Q: The target is an AAA domain-containing protein from Dactylosporangium.

Target sequence: MRVLPPLLVIGGPAGSGKTSIASEVGKLAHAPVVDLGDSGDDDPHAVDLPALQLRLDAHEEARMVVVEGVYALALPPIRWAAKWTVYVDTPLDLSLARRALDHRDPAVILRAYLAGGRETHLRTVATGRQLADLVVDGSHDLADVAGRIHRFLLTRA

Starting minibinder: HETKEEARRRLGILMLQNPEAATNLPPDIARVFDEVMEEPDDEEALRLAAEFVRRFEAFKRRLNQ

The predicted pose of the binder on its target:
């Protein structure tokens, strides 16, 4: 790909609602959604930038692309390439509870969180709150949150 | 013509388009990137952005050897 389509980058903790929000915004904006697939990673450097490039190449003719990931705002190549950045600031206790309940073995999620995942979140993912153009709360109604993001895109076209 | 915000985005795009170089970026070049992103003055940020591009392109050539 020689020309990168405009990127909307959505970050936030696993369980925050960012995937559902990204999907709904993609529908409203008629934009493909690329998921970094990083919700199980404890290291932002585990994100595969070559794989991301290939997926963005598949959408070279799109008017814009939504990129969503836990570490999407923590990685300078992704964050700075973005035309719009959004942080999904869902209370961390809610995000953890939702993530744990969605896992076949909640204890694995909770043990990882206590073993260092909380500190990694605070050091990396949570910084997206100060860095993003727009901050939304993923505990609010999905249609309202996605609509707010979509309106933001239209004002910053 | 180009604002510092436009230059900063251009650098991010450059790195996404060259993911092997971005993944293996030498610390001295990474420092120039950080200086671009932290520089408040538009003219100086644009100068630093040009320096980053020069170094990044030279690094890309070495990787392709």
């Amino acid at each position: 790909m020689r020309v990168l389509p405009p990127l909307l980058v959505i970050g936030g903790p696993a369980g925050s609602g960012k995937t559902s929000i990204a999907s709904e915004v993609g529908k409203l904006a008629h934009a493909p959604v690329v998921d970094l697939g990083d919700s199980g990673d404890d290291d932002p450097h585990a994100v595969d930038l070559p794989a991301l490039q290939l997926r963005l190449d598949a959408h070279e003719e799109a008017r814009m692309v939504v990129v969503e990931g836990v570490y999407a705002l923590a990685l300078p190549p992704i964050r700075w390439a973005a035309k719009w950045t959004v942080y999904v600031d869902t209370p961390l206790d809610l995000s953890l509870a939702r993530r744990a309940l969605d896992h076949r073995d909640p204890a694995v999620i909770l043990r990882a969180y206590l073993a260092g995942g909380r500190e990694t979140h605070l050091r990396t993912v949570a910084t997206g709150r100060q860095l993003a153009d727009l901050v939304v709360d993923g505990s609010h109604d999905l249609a309202d949150v996605a609509g707010r993001i979509h309106r933001f895109l239209l004002t910053r076209a | 013509h180009e604002t510092k915000e436009e230059a900063r985005r251009r650098l991010g795009i450059l790195m996404l388009q060259n993911p092997e170089a971005a993944t293996n970026l030498p610390p001295d070049i990474a420092r120039v990137f950080d200086e671009v992103m932290e520089e408040p003055d538009d003219e100086e940020a644009l100068r630093l952005a040009a320096e980053f591009v020069r170094r990044f392109e030279a690094f890309k050539r070495r990787l392709n050897q």

A: All effects on binding described here are estimated from modelled structures, and none has been tested experimentally.

Q: What does L16K, in the binder's first helix, do?

A: Computed binding goes down sharply. The binder's Leu16 rests against the target's Leu52 and Leu56, whereas the lysine variant has no reliable placement. A likely reason is the cost of burying a charge against two leucines. The starting design remains the parent, on which the next step builds.

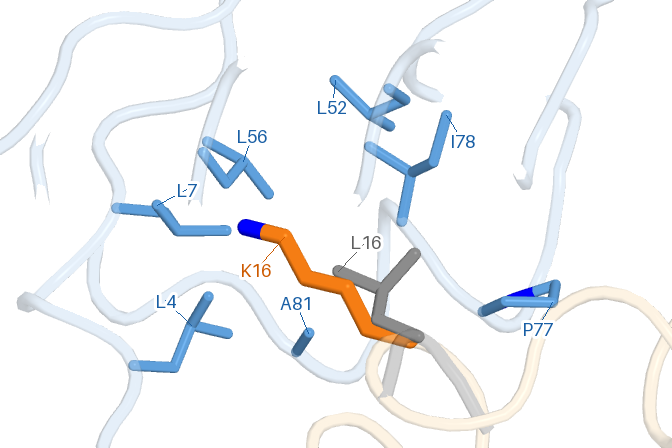
L16K overlaid on the parent's pose near target Leu52 and Leu56, with the old side chain gray, the new one orange and target residues blue. Throughout, dashed lines are the polar contacts of just the one model drawn; some don't hold up in repeat predictions, and the text doesn't count them.

Q: And I13M, on the same helix?

A: It comes out behind in the prediction and is dropped. Ile13 touches the target's Leu4 and Ala81; methionine keeps both and also reaches Leu7, so the contacts alone don't explain the loss.

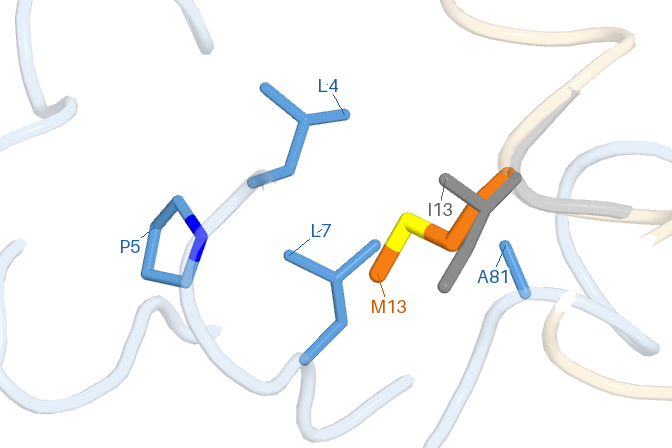
I13M beside target Leu4, Leu7 and Ala81.

Q: What about G12Y/L16Q/F33L, across the first and third helices?

A: This is expected to be a much weaker binder, with no dependable pose. In the parent, Gly12 skims the target's Pro77, Trp80 and Ala81, Leu16 covers the leucine pair, and Phe33 meets target Pro76 and Trp80. Crowding at 12, polarity at 16 or the missing ring at 33 could each contribute.

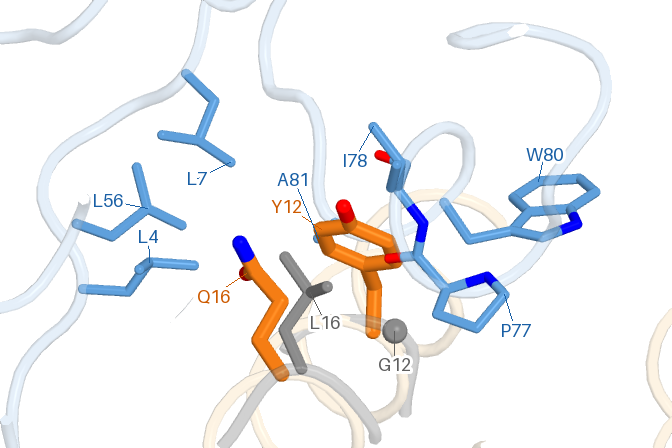
L16Q and G12Y on the parent's pose, near target Leu56, Pro77, Trp80 and Ala81.

Q: How does R9T/P19Q/T23I fare?

A: It falls far behind in the prediction. The parent's Arg9 lies against target Ala81. In the second helix, Pro19 sits on the target's Leu49, Pro50 and Gln53, while Thr23 only grazes that patch. The variant's position is uncertain, and no single substitution can be blamed.

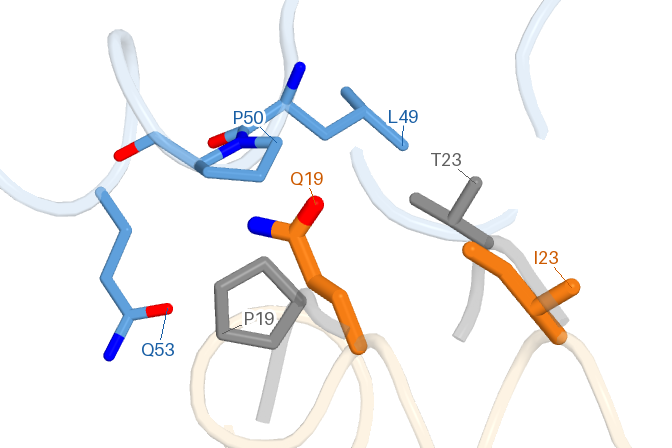
P19Q and T23I beside target Leu49, Pro50 and Gln53.

Q: What happens with L16H/Q17L/M37A?

A: The modelled interaction gets much weaker, and no clear arrangement emerges. Besides replacing Leu16, this step removes the Gln17 side chain, which hydrogen-bonds to the backbone of target Arg2, and trims Met37, which touches target Trp80. Any of these could matter.

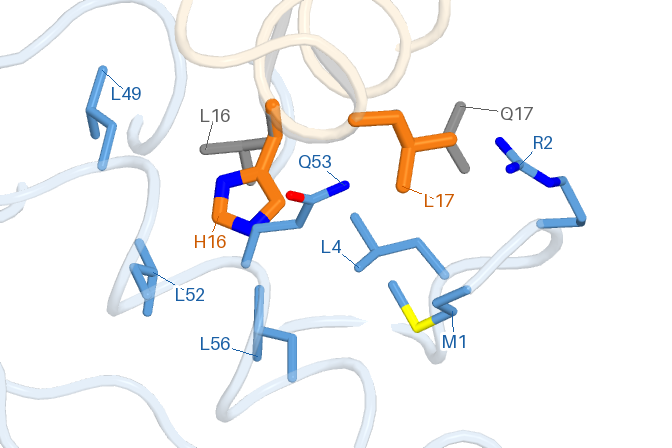
L16H and Q17L on the parent's pose, near target Arg2, Leu52, Gln53 and Leu56.

Q: And R9W/I13Y/P19L?

A: Computed binding drops steeply. The original residues meet the target's Ala81, Leu4 and the patch around Leu49. All three replacements are bulkier and may not fit, but without a trustworthy pose that remains a guess.

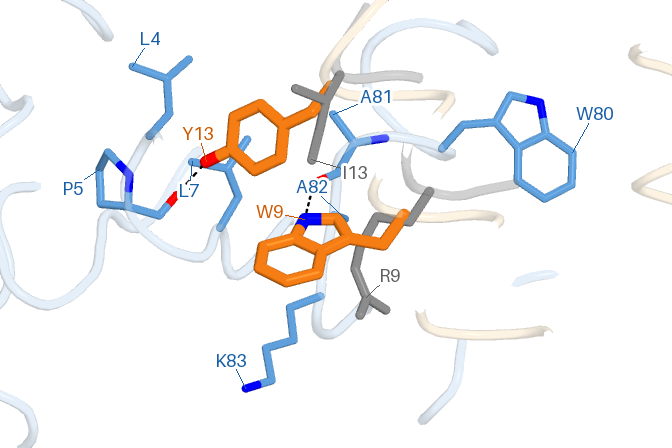
R9W and I13Y near target Leu4, Trp80 and Ala81.

Q: What does M15K do in the first helix?

A: It comes out far behind in the prediction, so the starting design is still the parent. Met15 lies against the target's Pro77, and with lysine the binder cannot be placed reliably. That nonpolar ring is probably a poor partner for a charged group.

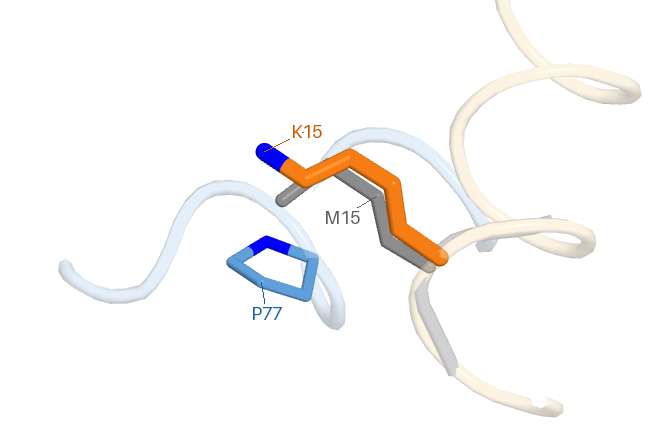
M15K beside target Pro77.

Q: How about R8H, earlier in that helix?

A: Computed binding goes up, and this becomes the parent. Histidine lies against the target's Trp80, as arginine does, and the binder's Met15 gains a contact with target Pro76. A compact ring may suit the tryptophan better, or the benefit may come from the adjustment nearby.

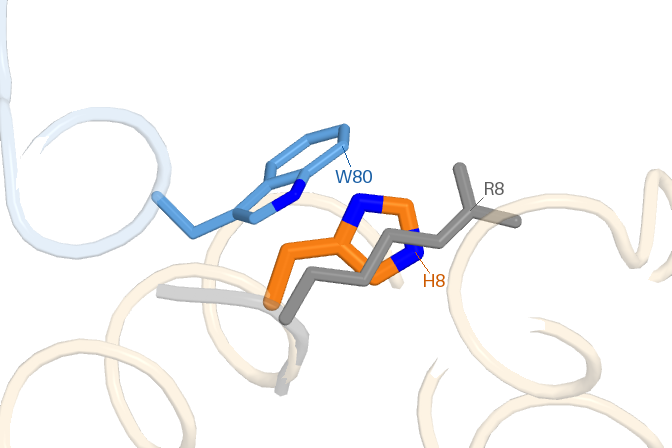
R8H beside target Trp80.

Q: With His8 in place, what does F33Y do in the third helix?

A: The modelled interaction gets much weaker, so Phe33 stays. Both rings touch the target's Pro76 and Trp80, but the binder's Met15 loses its new contact with Pro76. The added hydroxyl may lack a partner in this pose, though the contacts hardly explain so large a drop.

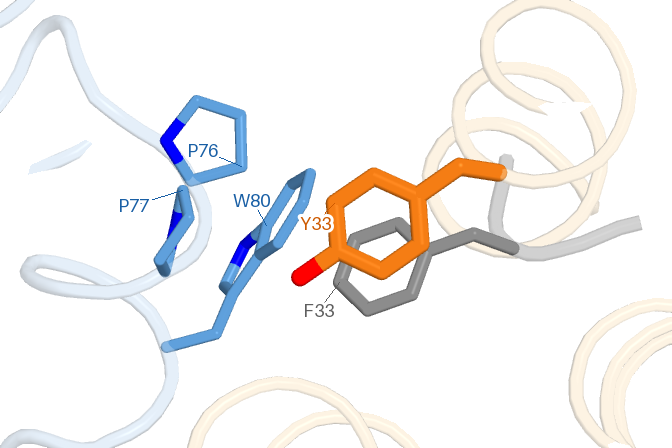
F33Y beside target Pro76, Pro77 and Trp80.

Q: What about L16Y?

A: Predicted binding is about level, and the parent keeps leucine. Tyrosine holds on to target Leu56, trades Leu52 and Ala81 for Leu4, Gln53 and Pro77, and hydrogen-bonds to Gln53 through its backbone. Meanwhile the binder's Ile13 leaves Leu4, and its Gln17 and Pro19 lose a hydrogen bond and a contact, respectively, with Gln53. Gains and losses seem to cancel.

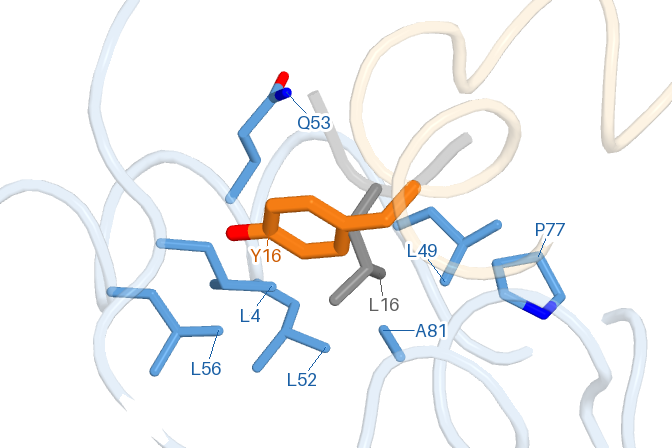
L16Y among target Leu4, Gln53, Leu56 and Pro77.

Q: What comes of G12R, in the first helix?

A: It comes out ahead in the prediction and is carried forward. Where glycine only brushes the surface, arginine lies along the target's Ala81, Ala82 and Lys83, probably using the nonpolar stretch of its long side chain.

The binder also shifts. Its Arg9 moves from target Ala81 to Val3 and Leu4, its Met15 gains Trp80, its His8 leaves Trp80, and its Ile13 leaves Ala81. The improvement may owe as much to this new seating as to the arginine's own contacts.

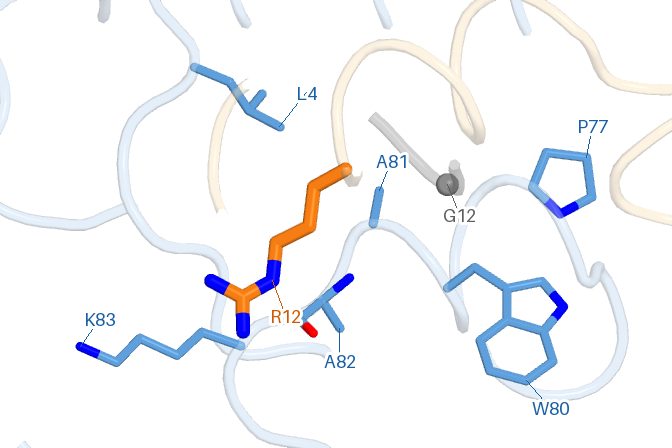
G12R beside target Ala81, Ala82 and Lys83.

Q: From there, how does I13K/Q17E/F33Y do?

A: It is expected to be a stronger binder, and becomes the parent. Lys13 keeps isoleucine's contact with target Leu4, adds Met1 and Arg2, and hydrogen-bonds to the Met1 backbone. Glu17 rests against Met1, where Gln17 is by now scarcely engaged. Tyr33 stays on target Trp80 and adds a hydrogen bond to its backbone.

Elsewhere, the binder's Glu5 forms a salt bridge with target Lys83 and its Leu16 reaches Ile78, while its Arg9 loses Val3 and Leu4 and its Arg12 loses Ala82. The shifted pose may offer tyrosine a partner it previously lacked, but the credit cannot be divided among the three substitutions.

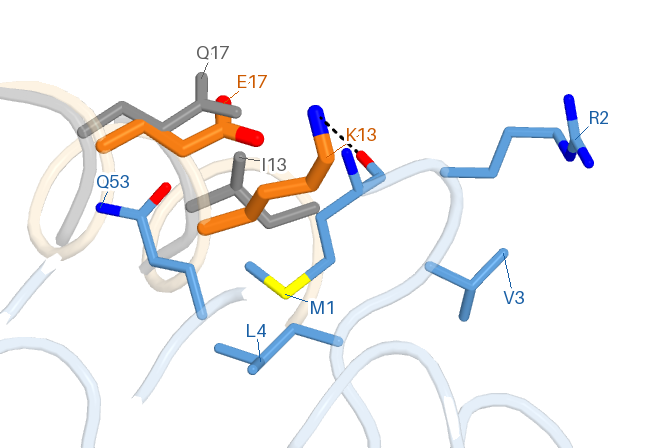
I13K and Q17E near target Met1, Arg2 and Leu4.

Q: What if R12G puts the glycine back?

A: Computed binding goes down a long way, so Arg12 stays. Its contacts with target Ala81 and Lys83 give way to faint ones with Leu4, Trp80 and Ala81. The binder's Lys13 loses its hydrogen bond to Met1, and Glu17 also leaves that target residue. New contacts, including a salt bridge from Lys13 to target Asp57, do not compensate, which suggests that Arg12 helps position its neighbours.

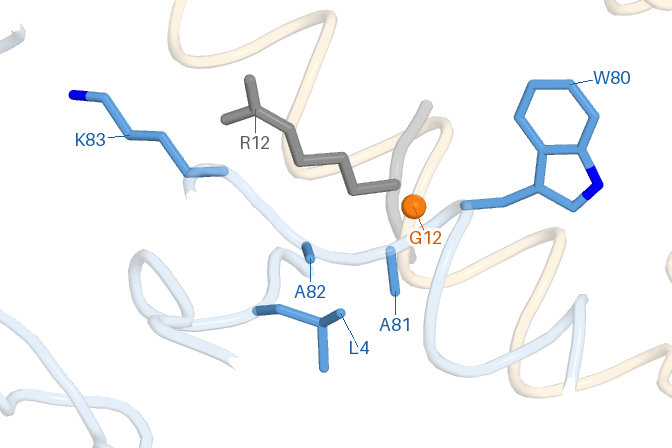
R12G near target Leu4, Trp80, Ala81 and Lys83.

Q: And K13D?

A: The prediction puts it far behind, with no settled pose. Aspartate is probably too short to follow lysine along the target's Met1, Arg2 and Leu4, and its carboxylate cannot donate a hydrogen bond to a backbone carbonyl. Length and charge change together, so either may matter.

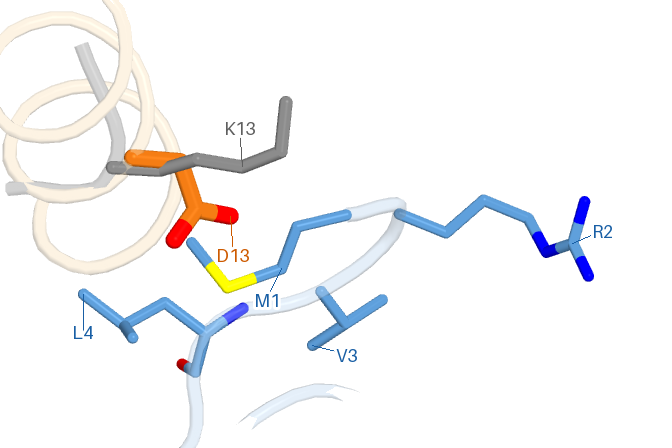
K13D on the parent's pose, near target Met1, Arg2 and Leu4.

Q: What does A30Y do in the third helix?

A: The modelled interaction becomes far weaker. Ala30 sits directly against the target's Trp80, and the tyrosine variant finds no convincing fit. There is probably room for a methyl group here but not for a large ring.

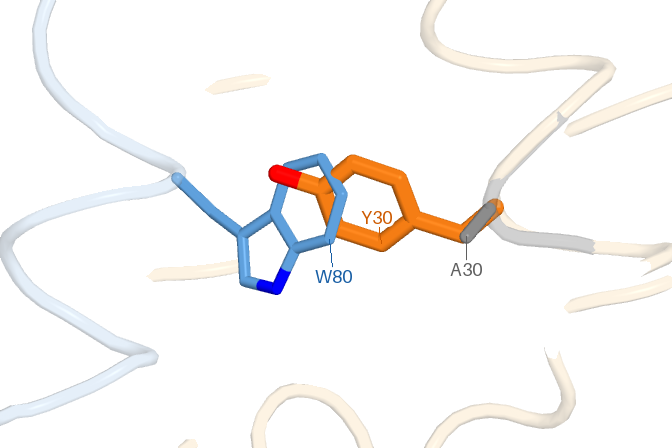
A30Y on the parent's pose, beside target Trp80.

Q: How about R12Y/A22D/L25A?

A: A much weaker binder is expected, and its placement is unclear. The step replaces Arg12 along target Ala81 and Lys83, puts a charge where the second helix's Ala22 meets target Pro77, and shortens the loop residue Leu25, which touches target Trp80. Each is a plausible cause, and none is isolated.

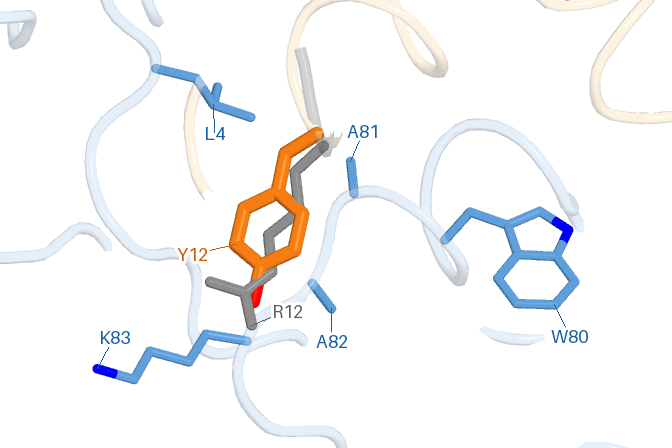
R12Y on the parent's pose, near target Trp80, Ala81 and Lys83.

Q: And M15V?

A: Computed binding falls sharply, and the parent keeps methionine. Valine still touches target Trp80 and adds Ala81. The binder's Arg12 gains target Ala82 and its Lys13 hydrogen-bonds to the Arg2 backbone, while its Glu17 loses Met1. These contacts don't account for the drop; valine's short, branched shape, less favorable in a helix, may play a part.

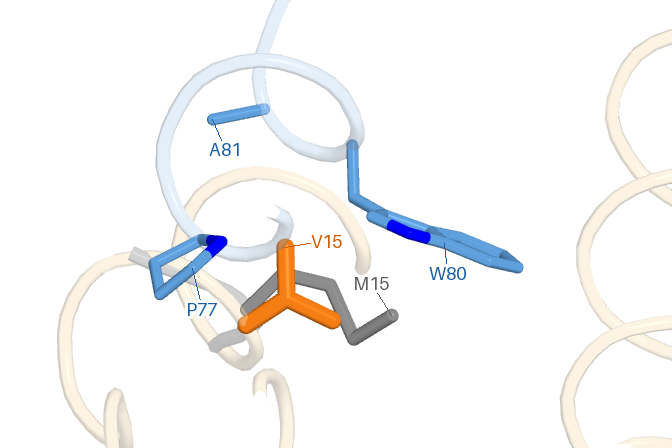
M15V beside target Pro77, Trp80 and Ala81.

Q: Which design comes out best overall?

A: The one carrying R8H/G12R/I13K/Q17E/F33Y. It is far ahead of the start in the prediction, and its interface is modelled with confidence.

Its sequence is: HETKEEAHRRLRKLMLENPEAATNLPPDIARVYDEVMEEPDDEEALRLAAEFVRRFEAFKRRLNQ

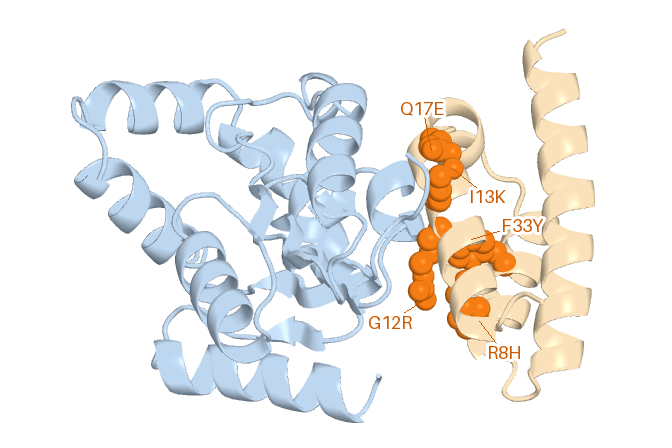
The final complex, with the target pale blue, the binder pale orange and the side chains that differ from the start as orange spheres.

Q: So what does this target want from a binder?

A: The predictions favor a close, mostly nonpolar fit around the target's Trp80, supplied by the binder's Met15, Leu25, a small Ala30 and Tyr33. Beside it, the binder's Pro19, Ala22 and Thr23 cover target Leu49, Pro76 and Pro77. Binder position 16 suits a sizeable hydrophobic side chain: leucine ends up against target Met1, Gln53 and Ile78, and tyrosine does about as well in the earlier pose.

Toward the target's loops, they favor long, charged binder residues: Arg12 along Ala81 and Lys83, and Lys13 reaching the backbone of Met1. The binder's Glu17 against Met1 and Glu5 paired with Lys83 accompany these, though their separate worth is unknown.

They disfavor lysine at binder positions 15 or 16, valine at 15, a large ring at 30, glycine at 12 and aspartate at 13. Tyr33 calls for care, since it is strongly disfavored alone in the earlier pose and appears in a favored design only with other substitutions, where it hydrogen-bonds to the target's backbone.